Designing a nanobody against a Mesorhizobium nucleotidyl transferase domain protein

The target is a polymerase nucleotidyl transferase domain-containing protein from Mesorhizobium, of which this sequence may be a single domain: MTAGEIAAYLLGCCGSLGRFESYMFGSTLNGIGEDIDILVVGSVGDALSQLKQELQSASECLPLHILYMQSTEVQHTEFVTREKCVPLTQLASSVAV

The site combines a strand, neighbouring helices and one loop residue. The binder is a nanobody, which starts as: QVQLVESGGGLVQAEGSLRLSCLVSGDTSDATSIGWYRQAPGKQREFVARIILDRFIVYADSVRGRFTISKDNSKKTLYLQMGSLQPEDTAVYYCRLETLRDYWGQGTQVTVSS

Predicted starting complex, target first:
């Protein structure tokens, strides 16, 4: 599966995922990697707990590697820029074209 | 199965130092971060420090400059070097490993007397 196909799959099977800023990073963006690295940005709460359960279920089919960060951590580390993260919604839109 | 065991806590005078350890066992191949949290009596558990992807270090503002997080992958051990300790640092300190799920240790008590 391509990065765009993976992103579309996750957005479709994990209904809560669209409520969060979510990104792919790592080697899967540039080709076939073993692990699929996903960043989810958000605060602790019921919505995040539901998302964690959805992503745990998706991990039965995909080799997911999930990093959860708060917005302040992302800003402080400059993680999105430094790790060249790409939003899942952006990746998924490339499959529709 | 992942297990986390904290050690190194104890009673120390203000301005003193302690080094906490967290021994990690089990399969950690899908871990994305590891860190320290603490809980003082009557308070919510609060973030202290974490290492993200073995590359990014984040500290809580209250400990920055006084505490140093590090790990030794060959010993599968996470460390927290605590310096310039104050009575407000008194808490149970927990190690946390983040994978698809959270793993927590039982905690180690740190008590700073004035």
């Amino acid at each position: 599966m391509t990065a765009g196909e993976i992103a579309a799959y996750l957005l479709g099977c994990c209904g809560s995922l669209g409520r969060f800023e979510s990104y792919m990073f790592g080697s899967t963006l540039n080709g076939i990697g073993e692990d699929i690295d996903i960043l989810v940005v958000g605060s602790v709460g019921d919505a995040l707990s539901q998302l964690k359960q959805e992503l745990q279920s998706a991990s039965e089919c995909l080799p997911l590697h999930i990093l959860y960060m708060q917005s302040t951590e992302v800003q402080h580390t400059e993680f999105v820029t430094r790790e060249k993260c790409v939003p899942l919604t952006q990746l998924a839109s490339s499959v529709a074209v | 199965q992942v297990q986390l065991v904290e050690s190194g806590g104890g009673l120390v005078q203000a301005e003193g130092s302690l080094r906490l350890s967290c021994l990690v066992s089990g399969d950690t191949s899908d871990a994305t971060s590891i860190g320290w949290y603490r809980q003082a009596p009557g308070k919510q558990r609060e973030f202290v420090a974490r290492i993200i992807l073995d590359r990014f270090i984040v500290y809580a503002d209250s400990v920055r400059g006084r505490f140093t997080i590090s790990k030794d992958n060959s010993k599968k051990t996470l460390y927290l070097q605590m310096g310039s300790l104050q009575p407000e640092d008194t808490a149970v300190y927990y190690c946390r490993l983040e994978t698809l799920r959270d793993y927590w240790g039982q905690g180690t008590q740190v008590t700073v007397s004035s």

On the target, the strand runs from His65 to Met69 and the loop supplies Phe25. Helices contribute Lys52, Leu55 and Gln56, along with Glu73, His76, Thr77, Phe79, Arg82 and Glu83. Numbering is sequential along each chain and follows no antibody scheme.

All structures and outcomes here come from a structure prediction model, so real binding may differ. Each step makes substitutions in the binder and is compared with the reference, the best design so far.

1. What happens with L53M+V58K in CDR2, where Leu53 rests against the target's Phe25, Leu67 and Phe79, and Val58 grazes its Glu73 and Thr77? Predicted binding is much weaker, and the model cannot place the binder reliably. Methionine may fit the hydrophobic patch poorly, or lysine may be hard to accommodate, but the pair does not tell us which.

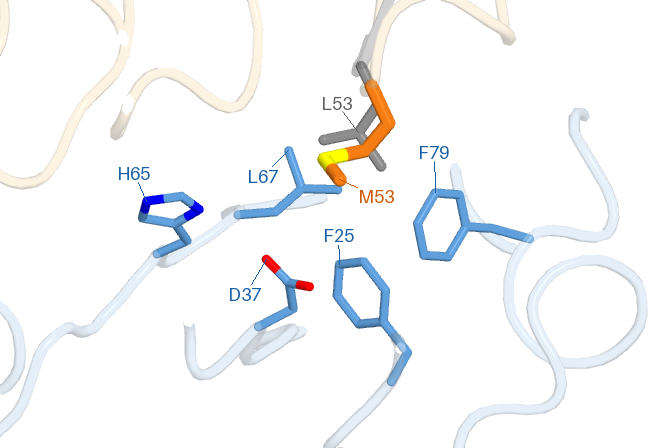
L53M beside target Phe25, Leu67 and Phe79, with the old side chain gray, the new one orange and target residues blue. In every panel, a dashed line is a polar contact in that particular model; the text follows the consensus of the predictions, so the two can differ.

2. Binder Ile52 lies against target Leu67 and Met69, while Arg101 in CDR3 only brushes target Gln56, so how does I52Q+R101K fare? Predicted affinity falls sharply, and no dependable complex emerges. A polar amide on a greasy surface is the likelier cause, although neither substitution is tested alone.

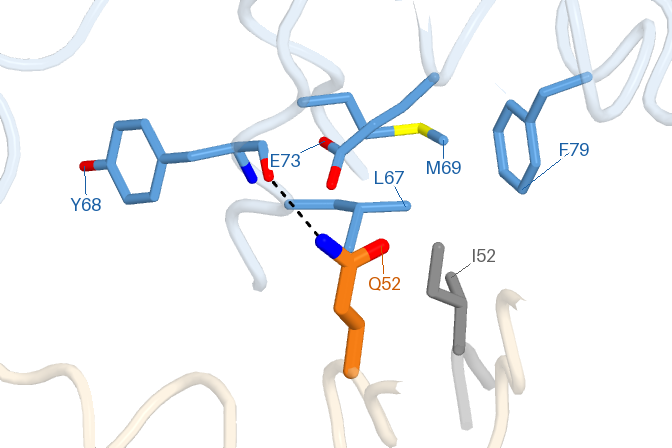
I52Q near target Leu67, Tyr68 and Met69.

3. What does V58L do, given that the binder's Val58 hardly reaches target Glu73 and Thr77? The modelled interface improves, and this design becomes the reference. Leu58 now sits against both residues, suggesting that one extra carbon closes a gap beside the helix. Even polar side chains have carbon atoms on which a leucine can rest.

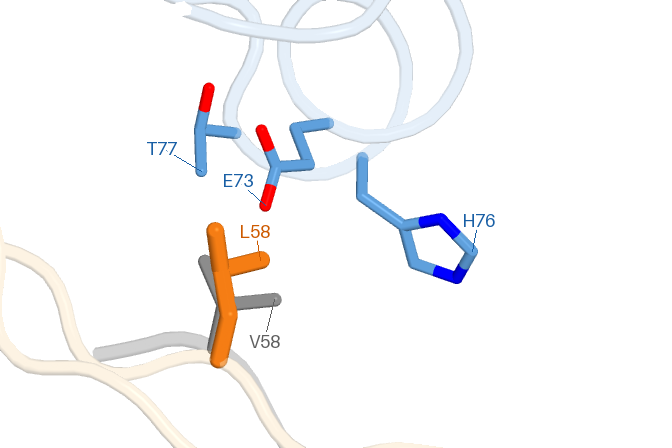
V58L beside target Glu73, His76 and Thr77.

4. Thr32 in CDR1 contacts target His65, Ile66 and Leu67 and hydrogen-bonds to the Ile66 backbone, while binder Leu53 covers the hydrophobic patch. What follows from T32S+L53A? The design is far inferior by the score and has no trustworthy pose. Serine keeps the hydroxyl, but both substitutions remove carbon, so lost packing at either position could be responsible.

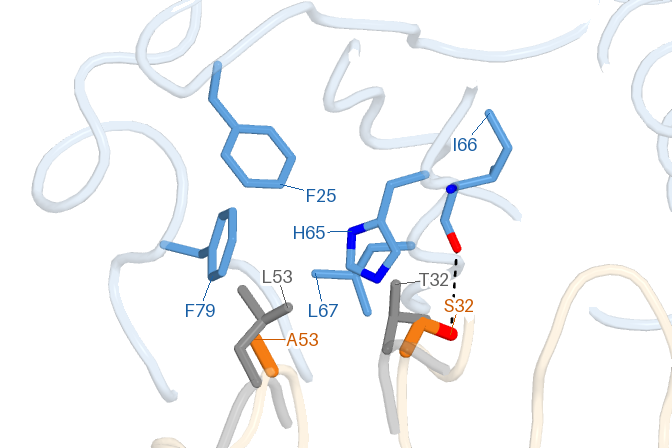
T32S+L53A with target Phe25, His65, Ile66, Leu67 and Phe79.

5. How about L58N+E98W, which replaces the leucine against target Glu73 and Thr77 and a CDR3 glutamate that skims target Tyr68? Predicted affinity decreases greatly, and the binder's placement becomes uncertain. Asparagine may give up the leucine's packing, tryptophan may crowd the strand, or both may happen.

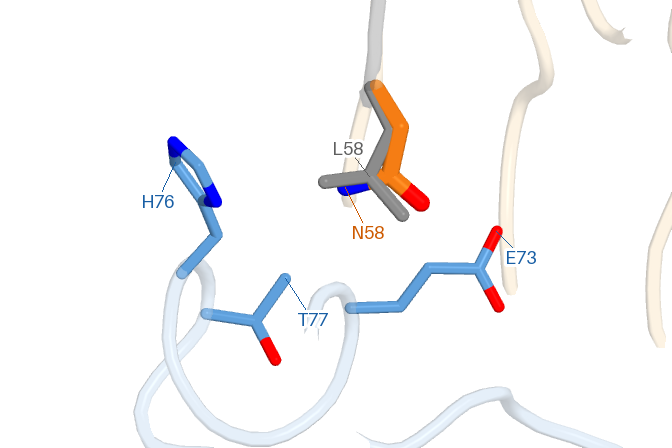
L58N, overlaid on the reference pose, near target Glu73, His76 and Thr77.

6. In CDR3, Arg101 lightly touches target Gln56, and Asp102 forms a salt bridge with target Lys52. Where does R101Q+D102Y lead? Predicted binding is stronger, and both substitutions are kept. Tyr102 lies against target Lys52 and Tyr68, while Gln101 makes only glancing contacts. Binder Leu100 gains packing with target Leu55 and Gln56 and a backbone hydrogen bond to Tyr68, and binder Arg96 no longer sits near the like-charged Lys52. A better seated loop seems to outweigh the lost salt bridge, though the credit belongs to the pair.

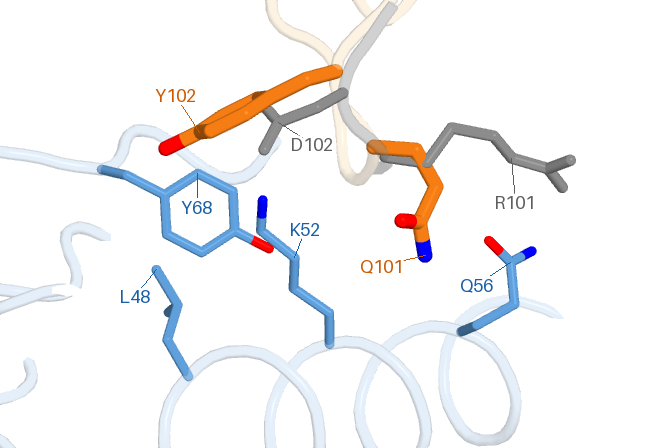
R101Q+D102Y among target Leu48, Lys52, Gln56 and Tyr68.

7. What comes of F56Y in CDR2, where the phenylalanine touches target Thr77, Phe79, Arg82 and Glu83? Predicted affinity rises, so Tyr56 joins the reference. The ring loses its contact with Arg82, keeps the others and adds a hydrogen bond to Glu83. The gain probably comes from offering that carboxylate a hydroxyl while preserving aromatic packing.

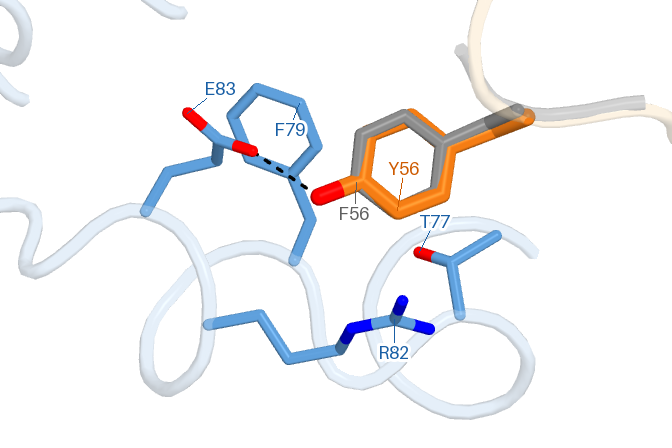
F56Y against target Thr77, Phe79, Arg82 and Glu83.

8. Binder Ile52 still meets target Leu67 and Met69, and binder Glu98 now lies against target Tyr68 and hydrogen-bonds to its backbone. What is the effect of I52M+E98Y? The modelled interface deteriorates badly, leaving no reliable arrangement of the chains. Methionine is hydrophobic but lacks isoleucine's branched shape, and tyrosine may be too bulky at 98, so either could be at fault.

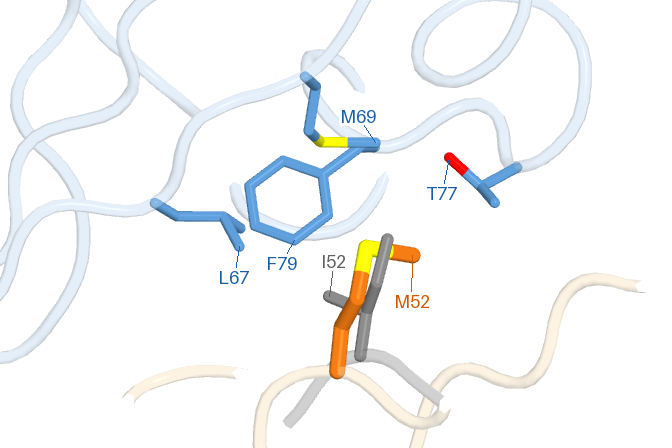
I52M near target Leu67, Met69 and Phe79.

9. How does the design respond to I52Y+Y102W, which replaces the same isoleucine and the tyrosine against target Lys52 and Tyr68? Predicted binding is far weaker, and the model finds no convincing fit. Both side chains grow, which makes crowding plausible without telling us where it occurs.

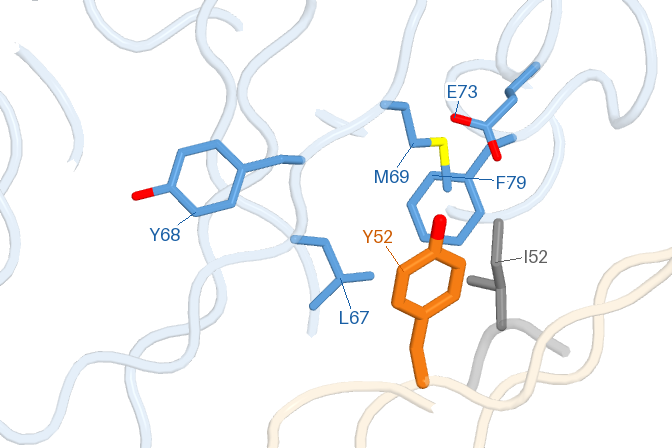
I52Y beside target Leu67, Tyr68 and Met69.

10. What about S29A in CDR1, where the serine just brushes target His65? Predicted affinity is essentially unchanged, and the reference keeps its serine. Alanine makes the same faint contact, so the hydroxyl appears to contribute little.

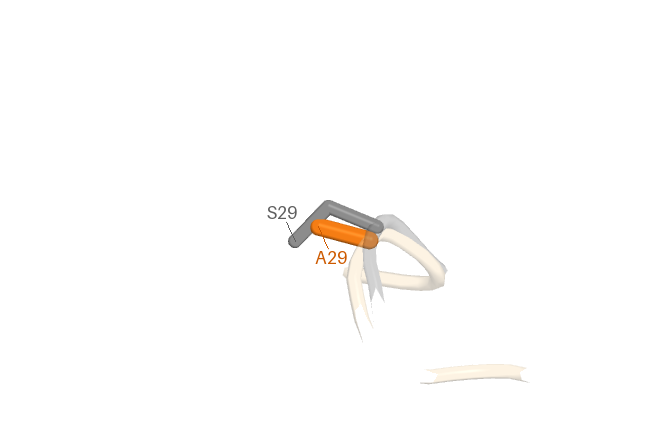
S29A, with no target residue near enough to be drawn.

11. Arg50 in CDR2 hydrogen-bonds to the backbone of target Tyr68 and forms a salt bridge with target Glu73. What does R50T bring? Predicted affinity falls steeply, and the binder has no credible pose. This single substitution isolates the position. Arginine's long, charged side chain links strand and helix, and a short, neutral threonine presumably cannot do the same.

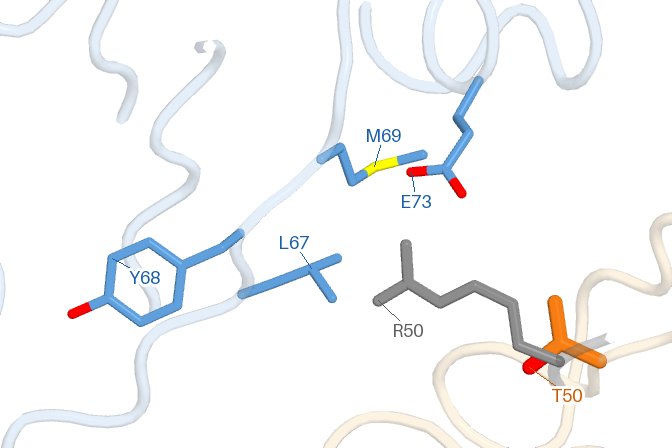
R50T near target Tyr68, Met69 and Glu73.

12. And D30G+R50L, which changes that arginine along with a CDR1 aspartate resting on target His65? By the score it is greatly inferior, again without a settled pose. Leucine can supply neither of the arginine side chain's polar interactions, which may be explanation enough, though glycine could also loosen CDR1.

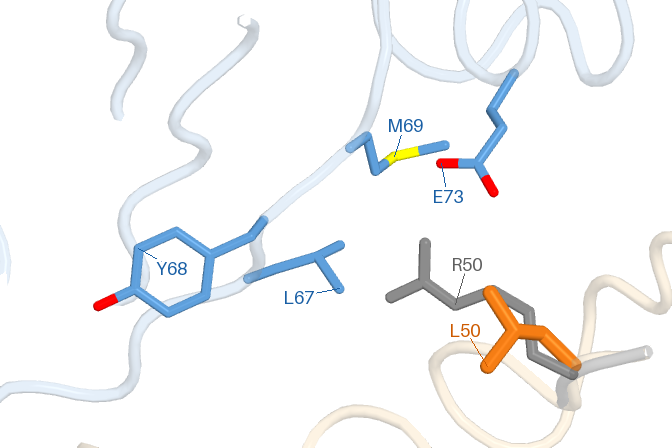
R50L, overlaid on the reference pose, beside target Tyr68 and Glu73.

13. What results from S29A+E98D, with binder Ser29 grazing target His65 and binder Glu98 touching target Tyr68 and bonding to its backbone? Predicted affinity increases, and both substitutions are carried forward. Ala29 remains peripheral, and Asp98 has no consistent contact with the target. Since S29A alone makes no appreciable difference, E98D is the likely source, but the contacts do not explain why withdrawing from Tyr68 helps.

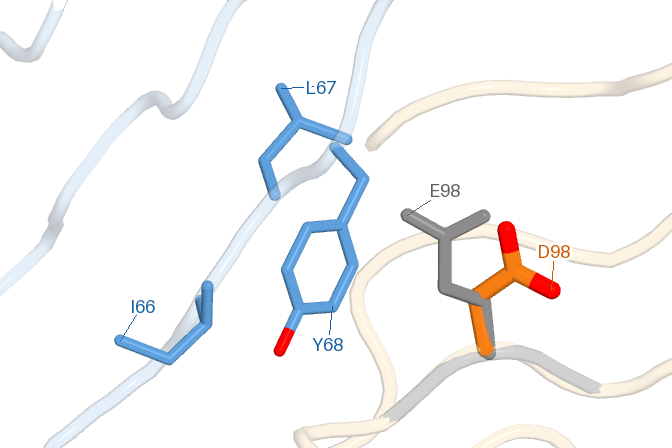
E98D with target Ile66, Leu67 and Tyr68.

14. Binder Leu58 now touches target Glu73, His76 and Thr77. Binder Leu100 nestles among target Lys52, Leu55, Gln56 and Ile66, its backbone bonded to Tyr68. How does L58P+L100Q turn out? The modelled interface deteriorates severely. Pro58 loses His76, and Gln100 exchanges the leucine's contacts for a hydrogen bond to the backbone of target Leu64. Binder Phe47 and Arg64 gain contacts, but Asp30 rearranges on target His65 and Thr32 loses its bond to the strand. Reduced nonpolar packing and a shifted binder probably account for the loss.

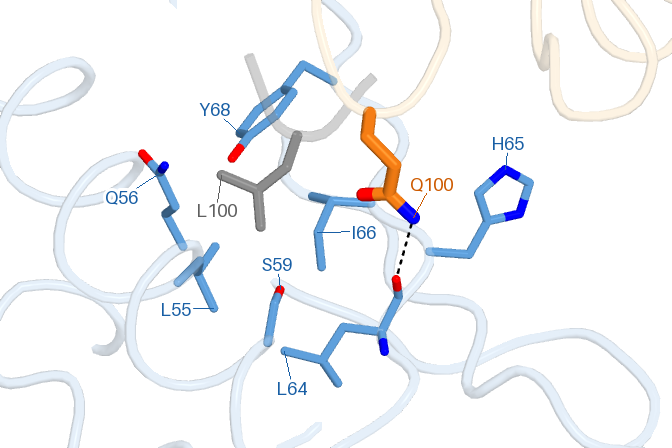
L100Q among target Leu55, Gln56, Leu64 and Ile66.

15. What does T32F do where the binder's threonine lies along target His65, Ile66 and Leu67 and bonds to the Ile66 backbone? Predicted binding is weaker. The ring additionally reaches target Phe25 and Asp37, but it cannot make that hydrogen bond. Binder Leu53 trades target Phe25 for Glu83, and binder Asp30 and Gln101 lose hydrogen bonds to target His65 and Gln56, respectively. The wider contact apparently fails to repay the disturbance.

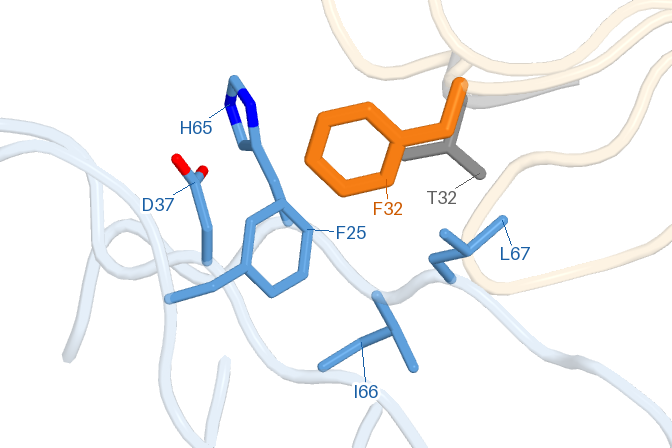
T32F beside target Phe25, Asp37, His65 and Ile66.

16. What if T32V+R50Y replaces both that threonine on the strand and the arginine linking target Tyr68 and Glu73? Predicted affinity decreases sharply, and no reliable complex forms in the model. Valine mimics threonine's shape without its hydroxyl, and tyrosine lacks arginine's charge. Losing Arg50 could suffice, as step 11 suggests, so the cost of valine remains unknown.

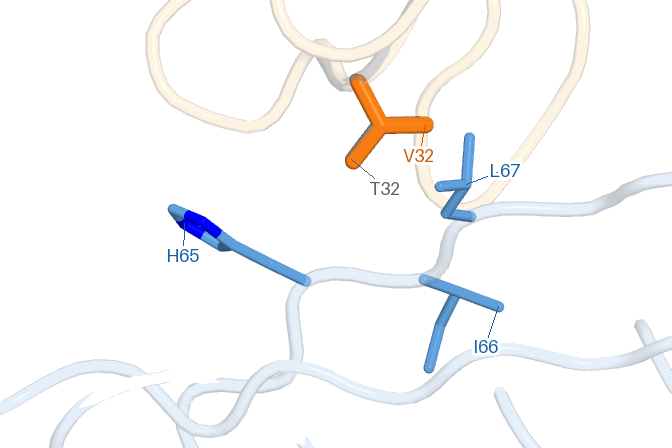
T32V, overlaid on the reference pose, along target His65, Ile66 and Leu67.

17. Binder Tyr56 contacts target Thr77 and Phe79 and bonds to Glu83, while binder Leu58 covers target Glu73, His76 and Thr77. How does Y56F+L58S compare? It is much inferior by the score. Phe56 regains target Arg82 but loses the hydrogen bond, and Ser58 bonds to Glu73 while abandoning His76 and Thr77. Despite new hydrogen bonds elsewhere, CDR1 also loses part of its hold on the strand. Both substitutions undo earlier gains, so both probably contribute.

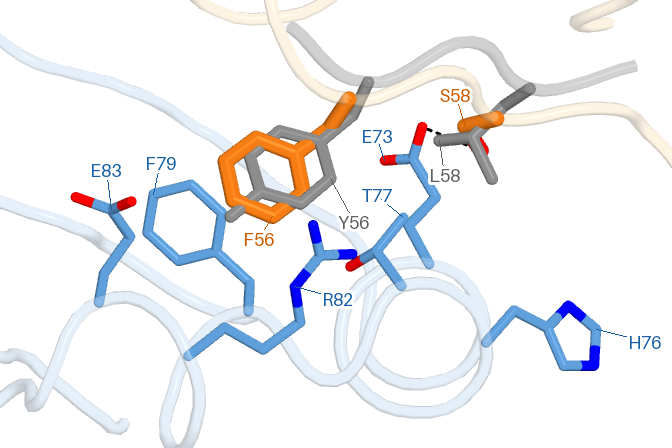
Y56F+L58S with target Glu73, Thr77, Phe79 and Glu83.

18. What happens when L58F alone replaces the leucine against target Glu73, His76 and Thr77? Predicted affinity falls a long way. Phe58 keeps the first two contacts but loses Thr77. Hydrophobicity alone seems insufficient here, and a flat, rigid ring probably follows the helix surface less well than leucine does.

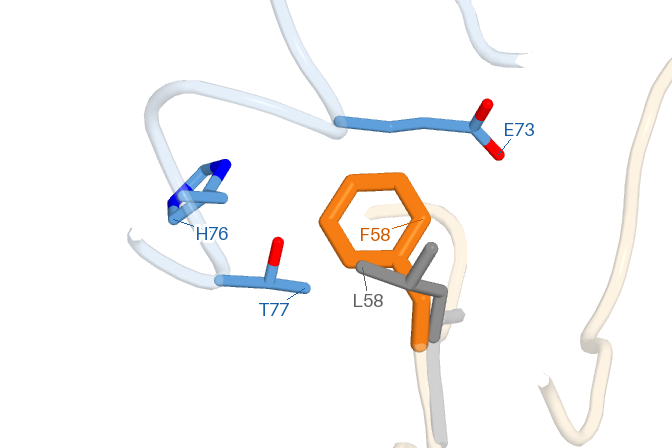
L58F beside target Glu73, His76 and Thr77.

The best design overall is the reference from step 13, carrying S29A+F56Y+V58L+E98D+R101Q+D102Y. Its predicted binding is far stronger than the starting design's, and its interface is modelled with confidence. Its sequence is: QVQLVESGGGLVQAEGSLRLSCLVSGDTADATSIGWYRQAPGKQREFVARIILDRYILYADSVRGRFTISKDNSKKTLYLQMGSLQPEDTAVYYCRLDTLQYYWGQGTQVTVSS

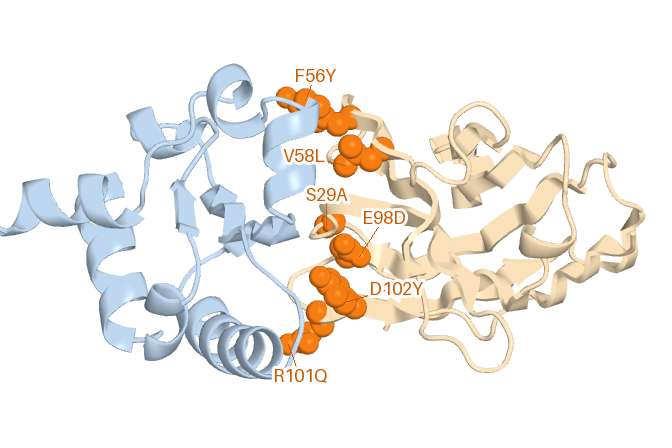
The whole final complex, with the target pale blue, the binder pale orange and side chains that differ from the start as orange spheres.

What, then, does this target want from a binder? In CDR2, the predictions favor arginine at 50 to join the target's Tyr68 backbone and Glu73, tyrosine at 56 to combine aromatic packing with a bond to target Glu83, and leucine at 58 against the helix. They also favor keeping Ile52 and Leu53 on the hydrophobic surface around target Leu67, although those positions are only ever changed alongside others. Binder Arg55 forms a salt bridge with target Glu83, but its importance is untested.

In CDR1, the predictions favor threonine at 32, which both packs along the strand and bonds to its backbone, while 29 accepts serine or alanine. In CDR3, on the evidence of paired substitutions, they favor a short aspartate at 98, leucine at 100 between helix and strand, and Gln101 together with Tyr102, whose ring meets target Lys52 and Tyr68.

The clearest things to avoid are losing Arg50 and placing phenylalanine at 32 or 58. Less certainly, the predictions disfavor polar side chains at 52, 58 or 100 and large rings at 98. Overall, they favor nonpolar side chains of closely matched size, with hydrogen bonds added where the packing is preserved.